Engineer: The target is a RING-type domain-containing protein from Puccinia graminis f. sp. tritici.

Target sequence: MDAEMLERTEEALSHLTPQDRQLFERHLRSLQAAHDQLAAHPDRDRLDDDENRRYFSDRDEIEAALARLPEAVTQRLRHVLGLWEVLIFFLEESRACSFGIRRRLAQQLSQFTLSNTAAATLTTSPDGEALECTICNEELSLPDQSIVQLPCHASHLFHRDCILLWIGRDRTCPICRAAIPLSSDPAT

Starting minibinder: SLFATPGRLRKIESGVIEEYGTEEEQEEFESLFEELYDLIEDEDYEEAYETILEIIKLYFEIEKNKDQ

A model of the two together, with the target as the first chain:
């Protein structure tokens, strides 16, 4: 939290009774914790039901306090509370949009995913040496991993999960940099 | 409901910006909010997050200067 925001929050809290101050301080700490939880886990697009119940448990009490206190006392508190809620909302929406794009790209990768028979043939060299995924440097033939063969070259093979993470950042082949023919456009 | 929106934040901030902000600061505030609304329309919420932080920095700078 910006030191300037903390100072202005402390000024607003100084006008409250000890009971109301404790309520707003607790709720502000909960909003910051909710934000930090989402920020620390970029693979999540929202707080779950238990987290929402825990972090926002004071919401009704806060609304009641804001309604009975003078606007001059609560104006800065309303601003700081609103800021945290907007920041949390932007984090959640950013990830929901990103996850939708990733899902569409994952569905398109299925056209390049080898059958189990083709994967067994292509992931071992003729002399029996195991071939590796160049993204993670592990053997291609791992349990629970589908194999993707990109159309740029027959030997450009990757774990499905590895190439899916790669194309979220760069939509070119990791080996030869040829463009991977994928579309994030939902129109089709 | 406590559901805050960028529009509610803008309403809270506008009084201080209009009263204590220079003409240049008022123009910057309006420009940043227009950029924010464009980013939201384009679903670029990562950049919207950064833009709201810029707006808040401007707001606090103006609010601090009202005591000068």
């Amino acid at each position: 939290m910006d030191a300037e925001m903390l100072e202005r929050t402390e000024e607003a809290l100084s006008h409250l009774t000890p009971q109301d101050r404790q309520l707003f301080e607790r709720h502000l700490r909960s909003l910051q914790a909710a934000h930090d939880q989402l920020a620390a886990h970029p693979d999540r697009d929202r707080l779950d039901d238990d987290e929402n119940r825990r972090y926002f448990s004071d919401r009704d009490e806060i609304e009641a306090a804001l309604a009975r206190l003078p606007e001059a006392v609560t104006q800065r508190l309303r601003h700081v509370l609103g800021l945290w809620e907007v920041l949390i909302f932007f984090l959640e929406e950013s990830r929901a949009c990103s996850f939708g794009i990733r899902r569409r790209l994952a569905q398109q990768l299925s056209q390049f995913t080898l059958s189990n028979t083709a994967a067994a043939t292509l992931t071992t060299s003729p002399d029996g040496e195991a071939l590796e995924c160049t993204i993670c440097n592990e053997e291609l033939s791992l349990p629970d991993q589908s194999i993707v063969q990109l159309p740029c070259h027959a030997s450009h093979l990757f774990h499905r999960d590895c190439i899916l993470l790669w194309i979220g950042r760069d939509r070119t082949c990791p080996i030869c940099r040829a463009a991977i023919p994928l579309s994030s456009d939902p129109a089709t | 409901s406590l559901f805050a929106t960028p529009g509610r934040l803008r309403k809270i901030e506008s009084g201080v910006i209009e009263e204590y902000g220079t003409e240049e600061e008022q123009e910057e505030f309006e420009s940043l909010f227009e950029e924010l609304y464009d980013l939201i329309e384009d679903e670029d919420y990562e950049e919207a997050y950064e833009t709201i932080l810029e707006i808040i920095k401007l707001y606090f700078e103006i609010e601090k200067n009202k005591d000068q």

Analyst: All structures and outcomes here are computed predictions, plausible but unconfirmed by measurement.

Engineer: What do Pro6→Lys in the binder's helix 1 and Tyr45→Phe in helix 3 do?

Analyst: The design is predicted to bind about as well, so the start remains the template, the best design so far. Position 6 loses target Phe90. Without its hydroxyl, ring 45 keeps target Ser94 and Cys97 but trades Phe90 and Glu93 for Ser98. The pose shifts and binder Leu2 covers the vacated residues, perhaps compensating.

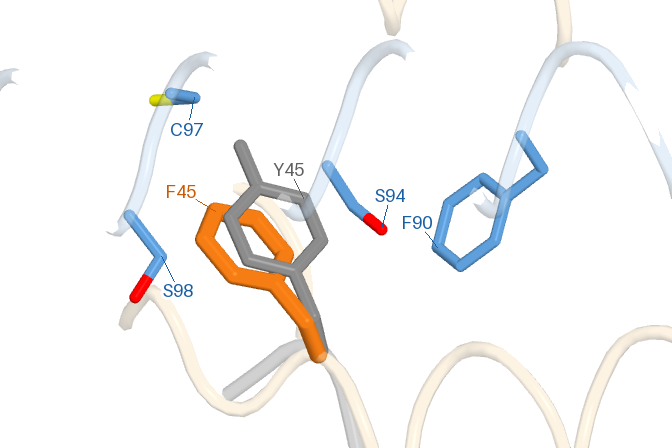
Tyr45→Phe (old side chain gray, new orange) by target Phe90, Ser94, Cys97 and Ser98 (blue), with the old binder overlaid on the new pose. In every panel, a dashed line is a polar contact in that particular model; the description keeps to bonds found in a majority of the models.

Engineer: What about Ala4→Leu and Leu9→Arg in helix 1, with Glu63→Asp in helix 3?

Analyst: They are predicted to weaken binding greatly and are dropped. No reliable pose emerges. In the template, Ala4 touches target Gly82 and Leu9 lies against Gly82, Leu83 and Val86, a nonpolar patch that may resist added bulk and charge.

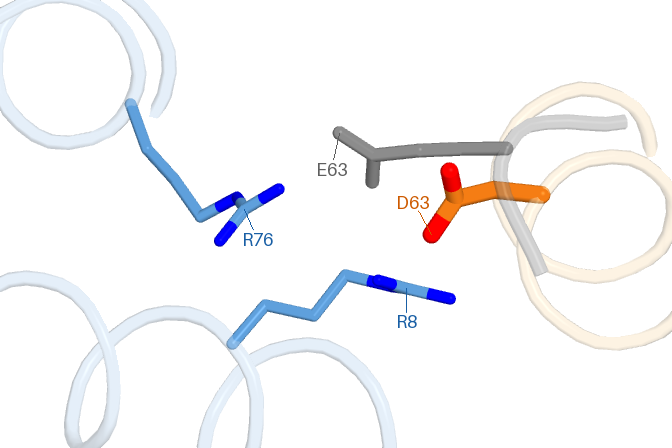
Glu63→Asp by target Arg8 and Arg76, with the variant overlaid on the template's pose.

Engineer: And Glu63→Asp with Ile12→Gln in helix 1?

Analyst: That design is expected to be a far weaker binder, so the template stays. The contacts don't explain it: position 12 still meets target His79, and the shorter Asp63 keeps salt bridges to target Arg8 and Arg76, though packing against Arg8 gives way to a backbone hydrogen bond.

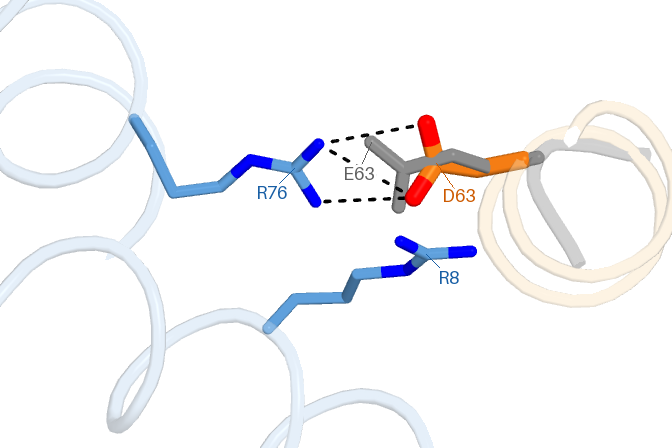
Glu63→Asp by target Arg8 and Arg76, with the old binder overlaid on the new pose.

Engineer: How do Tyr49→Leu and Ile56→His in helix 3 fare?

Analyst: The design is predicted to bind much worse and is set aside. Tyr49 hydrogen-bonds to target His35 and rests against Leu87, Phe90 and Leu91; leucine keeps only Phe90 in a shifted pose. His56 adds target His79 but puts a polar ring against Leu83, where isoleucine sat. Either substitution could disrupt hydrophobic packing.

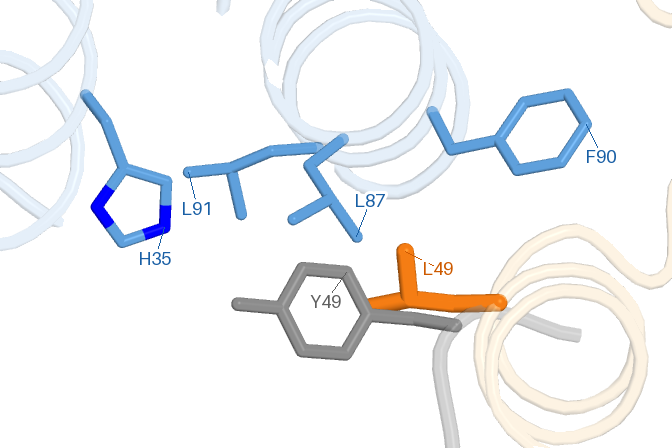
Tyr49→Leu by target His35, Leu87, Phe90 and Leu91.

Engineer: What of Glu35→Lys in helix 2 and Glu61→Lys in helix 3?

Analyst: The pair is predicted to strengthen binding, and this design becomes the template. Neither lysine holds a lasting target contact, but Glu61 sat near target Glu4, so relief of charge repulsion is a likely reason. Binder Phe3 and Ala4 also gain backbone hydrogen bonds to target Glu85.

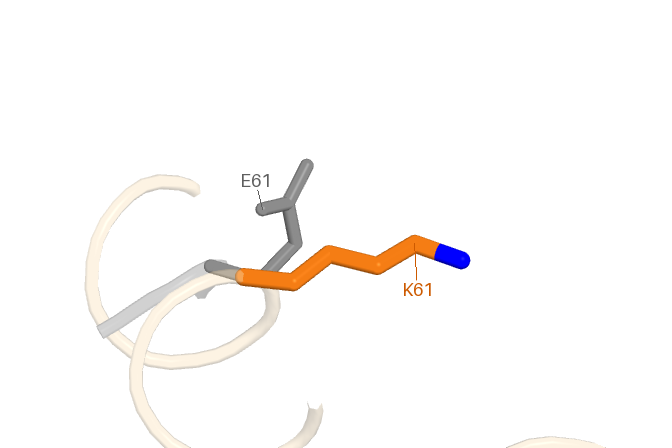
Glu61→Lys, with no target residue near enough to draw.

Engineer: What happens with Phe3→Asn in the opening loop and Tyr59→Pro in helix 3?

Analyst: This is expected to be a much weaker binder, and the template stands. The variant cannot be placed with confidence. Phe3 had a backbone hydrogen bond to target Glu85, and Tyr59 leaned on target His79. Proline removes that ring and may distort the helix.

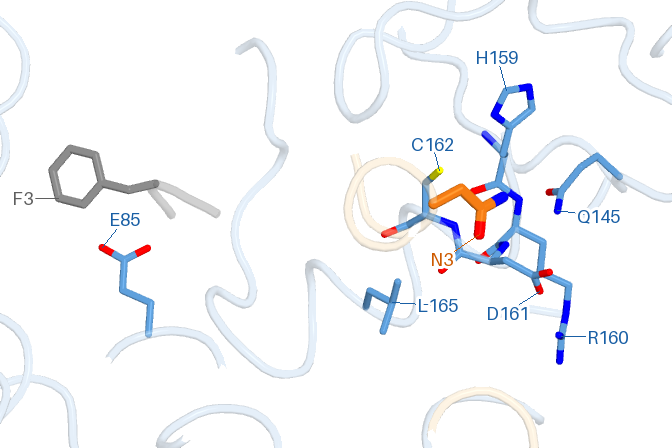
Phe3→Asn near target Glu85, His159 and Arg160, with the variant overlaid on the template's pose.

Engineer: How about Glu43→Asp, in the loop before helix 3, and Phe60→Met within that helix?

Analyst: The design is predicted to bind better and takes over as template. Asp43 keeps target Cys97 and a salt bridge to Arg102, and now also packs against that arginine. Flexible Met60 meets target Glu4, Met5 and Arg8, as phenylalanine did. These small differences don't show which substitution matters.

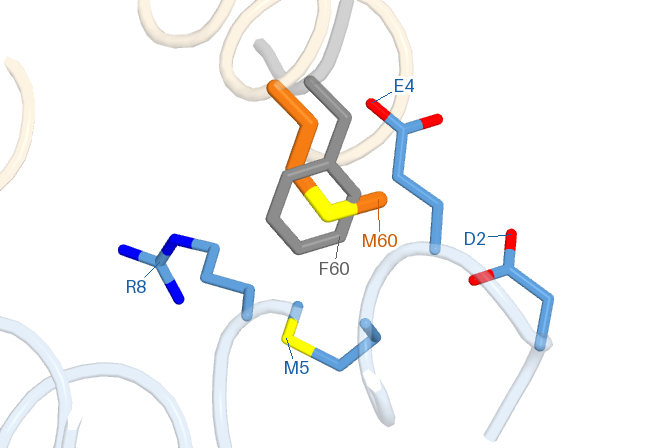
Phe60→Met by target Asp2, Glu4, Met5 and Arg8.

Engineer: And Glu46→Asp, Glu50→Gln and Met60→Phe, all in helix 3?

Analyst: Together they are predicted to weaken binding, so none is kept. Asp46 turns a glancing contact with target Ser94 into a hydrogen bond, position 50 stays off the interface, and position 60 keeps its partners. Binder Leu2 loses target Arg59 while binder Ile52 gains target Val86, leaving no clear cause.

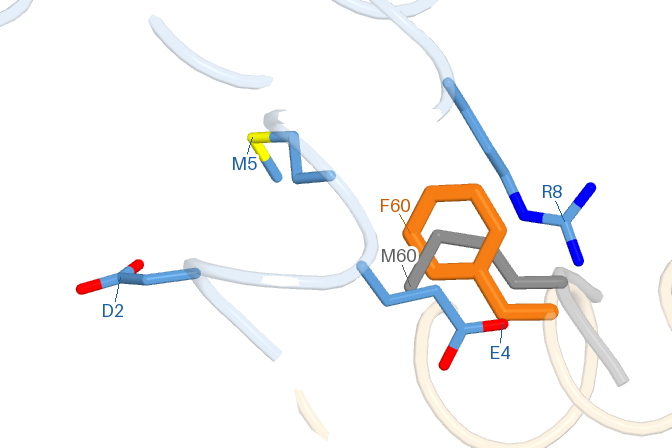
Met60→Phe by target Asp2, Glu4, Met5 and Arg8.

Engineer: What if Met60→Phe comes with Arg10→Tyr and Glu13→Ala in helix 1?

Analyst: That combination is expected to be a stronger binder and is the new template. Position 10 has no stable contact either way, and Ala13 gives up a hydrogen bond to target His79. The pose shifts: Phe60 additionally reaches target Val80 and Leu83, and binder Phe3 settles onto target Phe90, Glu93 and Ser94. Phenylalanine's value at 60 may depend on a pose that buries its ring.

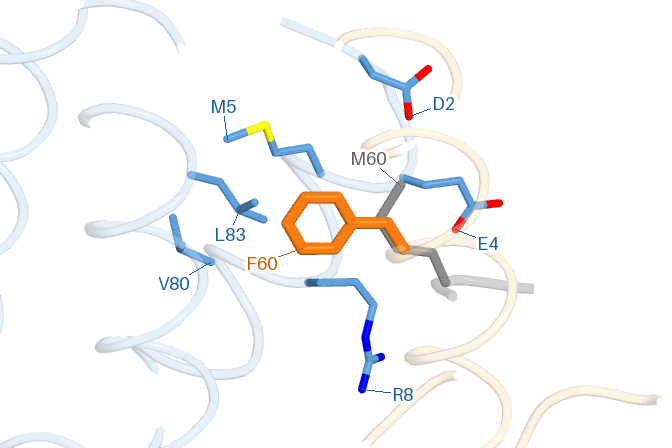
Met60→Phe by target Glu4, Met5, Arg8, Val80 and Leu83.

Engineer: What about Phe3→Met, with Tyr49→Val and Ile52→Leu in helix 3?

Analyst: The design is predicted to bind worse, leaving the template unchanged. Met3 loses target Cys97, and the small Val49 loses target Leu87 and the His35 hydrogen bond. Leu52 adds target Val86 and Leu87, apparently too little compensation. Both replacements of Tyr49 suggest that its reach and hydroxyl matter, though neither comes alone.

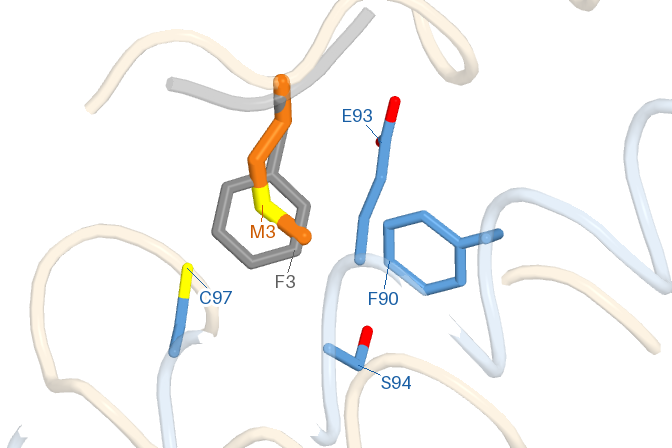
Phe3→Met by target Phe90, Glu93, Ser94 and Cys97.

Engineer: What do the reversions Lys35→Glu and Asp43→Glu do?

Analyst: They are predicted to leave binding about the same and are not adopted. Position 35 still has no regular partner. The longer Glu43 keeps target Ile101 and adds a salt bridge to Arg171 and a hydrogen bond to Ser184, perhaps worth little in competition with water.

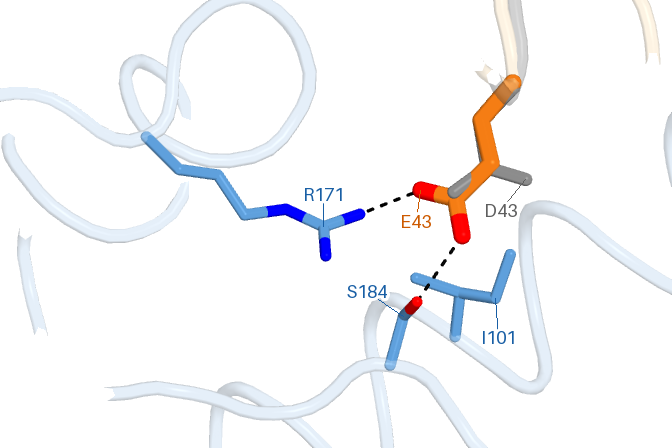
Asp43→Glu by target Ile101, Arg171 and Ser184.

Engineer: And Leu9→Tyr with Lys66→Arg, near the end of helix 3?

Analyst: This design is predicted to bind far worse, so the template holds. Leu9 touched only target Val86; tyrosine adds His79, Gly82 and Leu83, but the pose shifts and binder Phe3 loses target Phe90, Glu93 and Ser94. The larger ring may displace the binder. Arg66 keeps a hydrogen bond to target Gln75 but brings positive charge near Arg76.

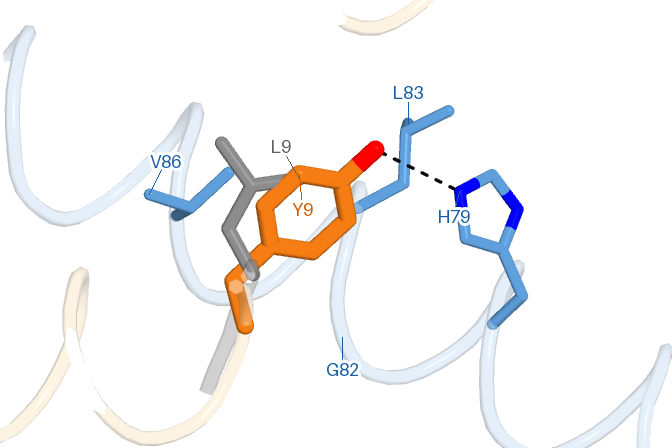
Leu9→Tyr by target His79, Gly82, Leu83 and Val86, with the old binder overlaid on the new pose.

Engineer: How does Asp43→Glu fare with Leu2→Glu in the opening loop?

Analyst: It is expected to be a comparable binder, and the template remains. Leu2 had no persistent contact, and Glu2 only grazes target Glu93. Glu43 again reaches target Arg171 and Ser184 without evident benefit.

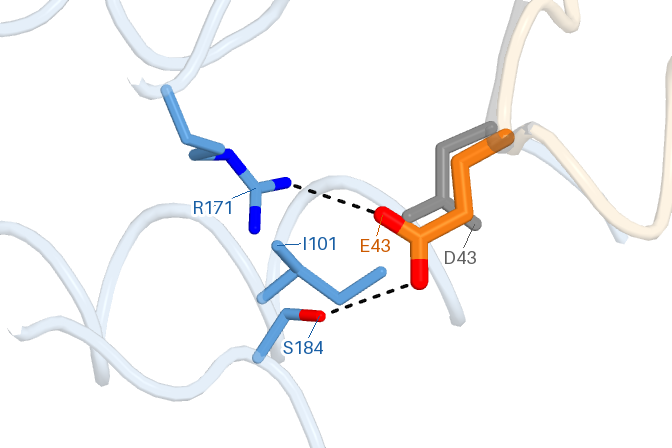
Asp43→Glu by target Ile101, Arg171 and Ser184.

Engineer: What of Leu9→Phe, Ile56→Arg and Phe60→Trp?

Analyst: They are predicted to weaken binding sharply and are discarded. Phe9 adds target Leu83, and Trp60 finds no new partners. Arg56 trades target Leu87 for Met5 and puts a charge beside Leu83, while the binder's own Arg8 loses its packing with target Glu85 and Val86. Buried charge or crowding could be responsible.

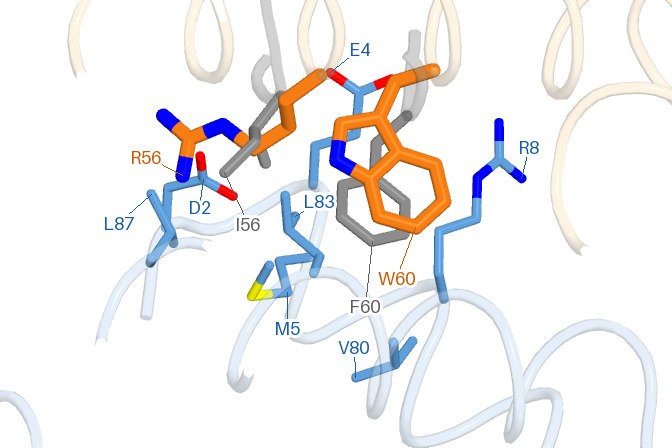
Phe60→Trp and Ile56→Arg by target Met5, Arg8, Val80, Leu83 and Leu87.

Engineer: And Leu9→Tyr with Tyr59→Leu?

Analyst: The design is expected to be a far weaker binder and is not kept. Its pose is too uncertain to assign contacts. Template Tyr59 hydrogen-bonds to target His79 and lies against Leu83. Leucine cannot make that bond, and Tyr9 may crowd the area around target Val86.

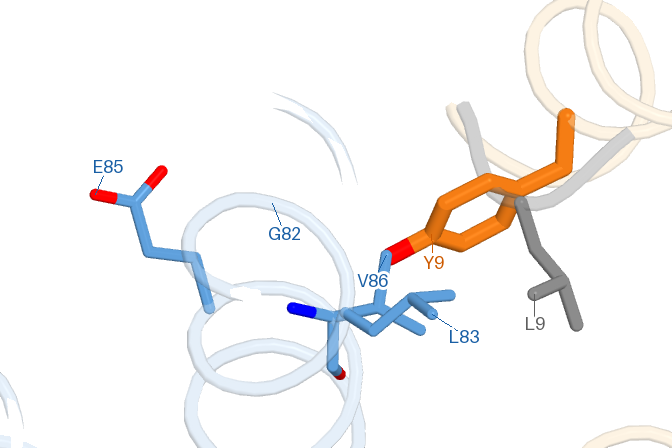
Leu9→Tyr by target Gly82, Leu83, Glu85 and Val86, with the variant overlaid on the template's pose.

Engineer: Which design is best overall?

Analyst: The template carrying Arg10→Tyr, Glu13→Ala, Glu35→Lys, Glu43→Asp and Glu61→Lys is predicted to bind far better than the start, with a confidently modelled interface.

Its sequence: SLFATPGRLYKIASGVIEEYGTEEEQEEFESLFEKLYDLIEDDDYEEAYETILEIIKLYFKIEKNKDQ

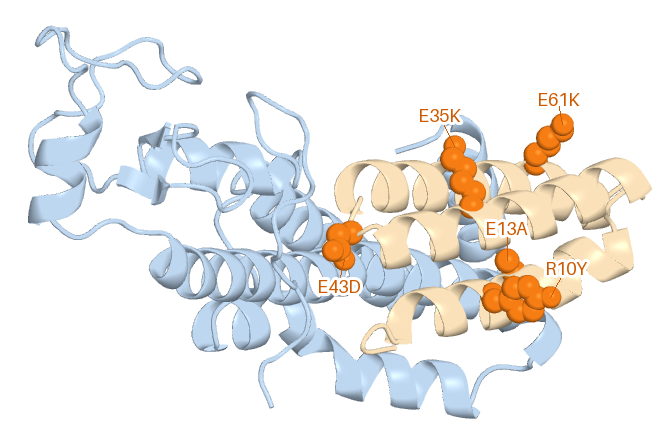
The final complex, target pale blue and binder pale orange, with side chains that differ from the start as orange spheres.

Engineer: What does this target want from a binder?

Analyst: The predictions favor hydrophobic cover for target Leu83, Val86, Leu87 and Phe90, from aliphatic binder residues at 9, 12, 52, 53 and 56 and phenylalanines at 3 and 60, although methionine serves at 60 in an earlier pose. They favor tyrosines at 49 and 59, which both pack and hydrogen-bond, to target His35 and His79 respectively.

Around this core, modelled charges pair up: binder Glu63 and Asp67 with target Arg8 and Arg76, binder Lys64 with target Glu4 and Glu7, and binder Arg8 with target Glu85. Either acid suits binder position 43.

Because substitutions come in groups, individual blame is inferred, but the predictions favor avoiding aromatic or charged residues at binder position 9, polar ones at 56, smaller ones at 49, 59 and 63, and like charges near target Glu4 or Arg76.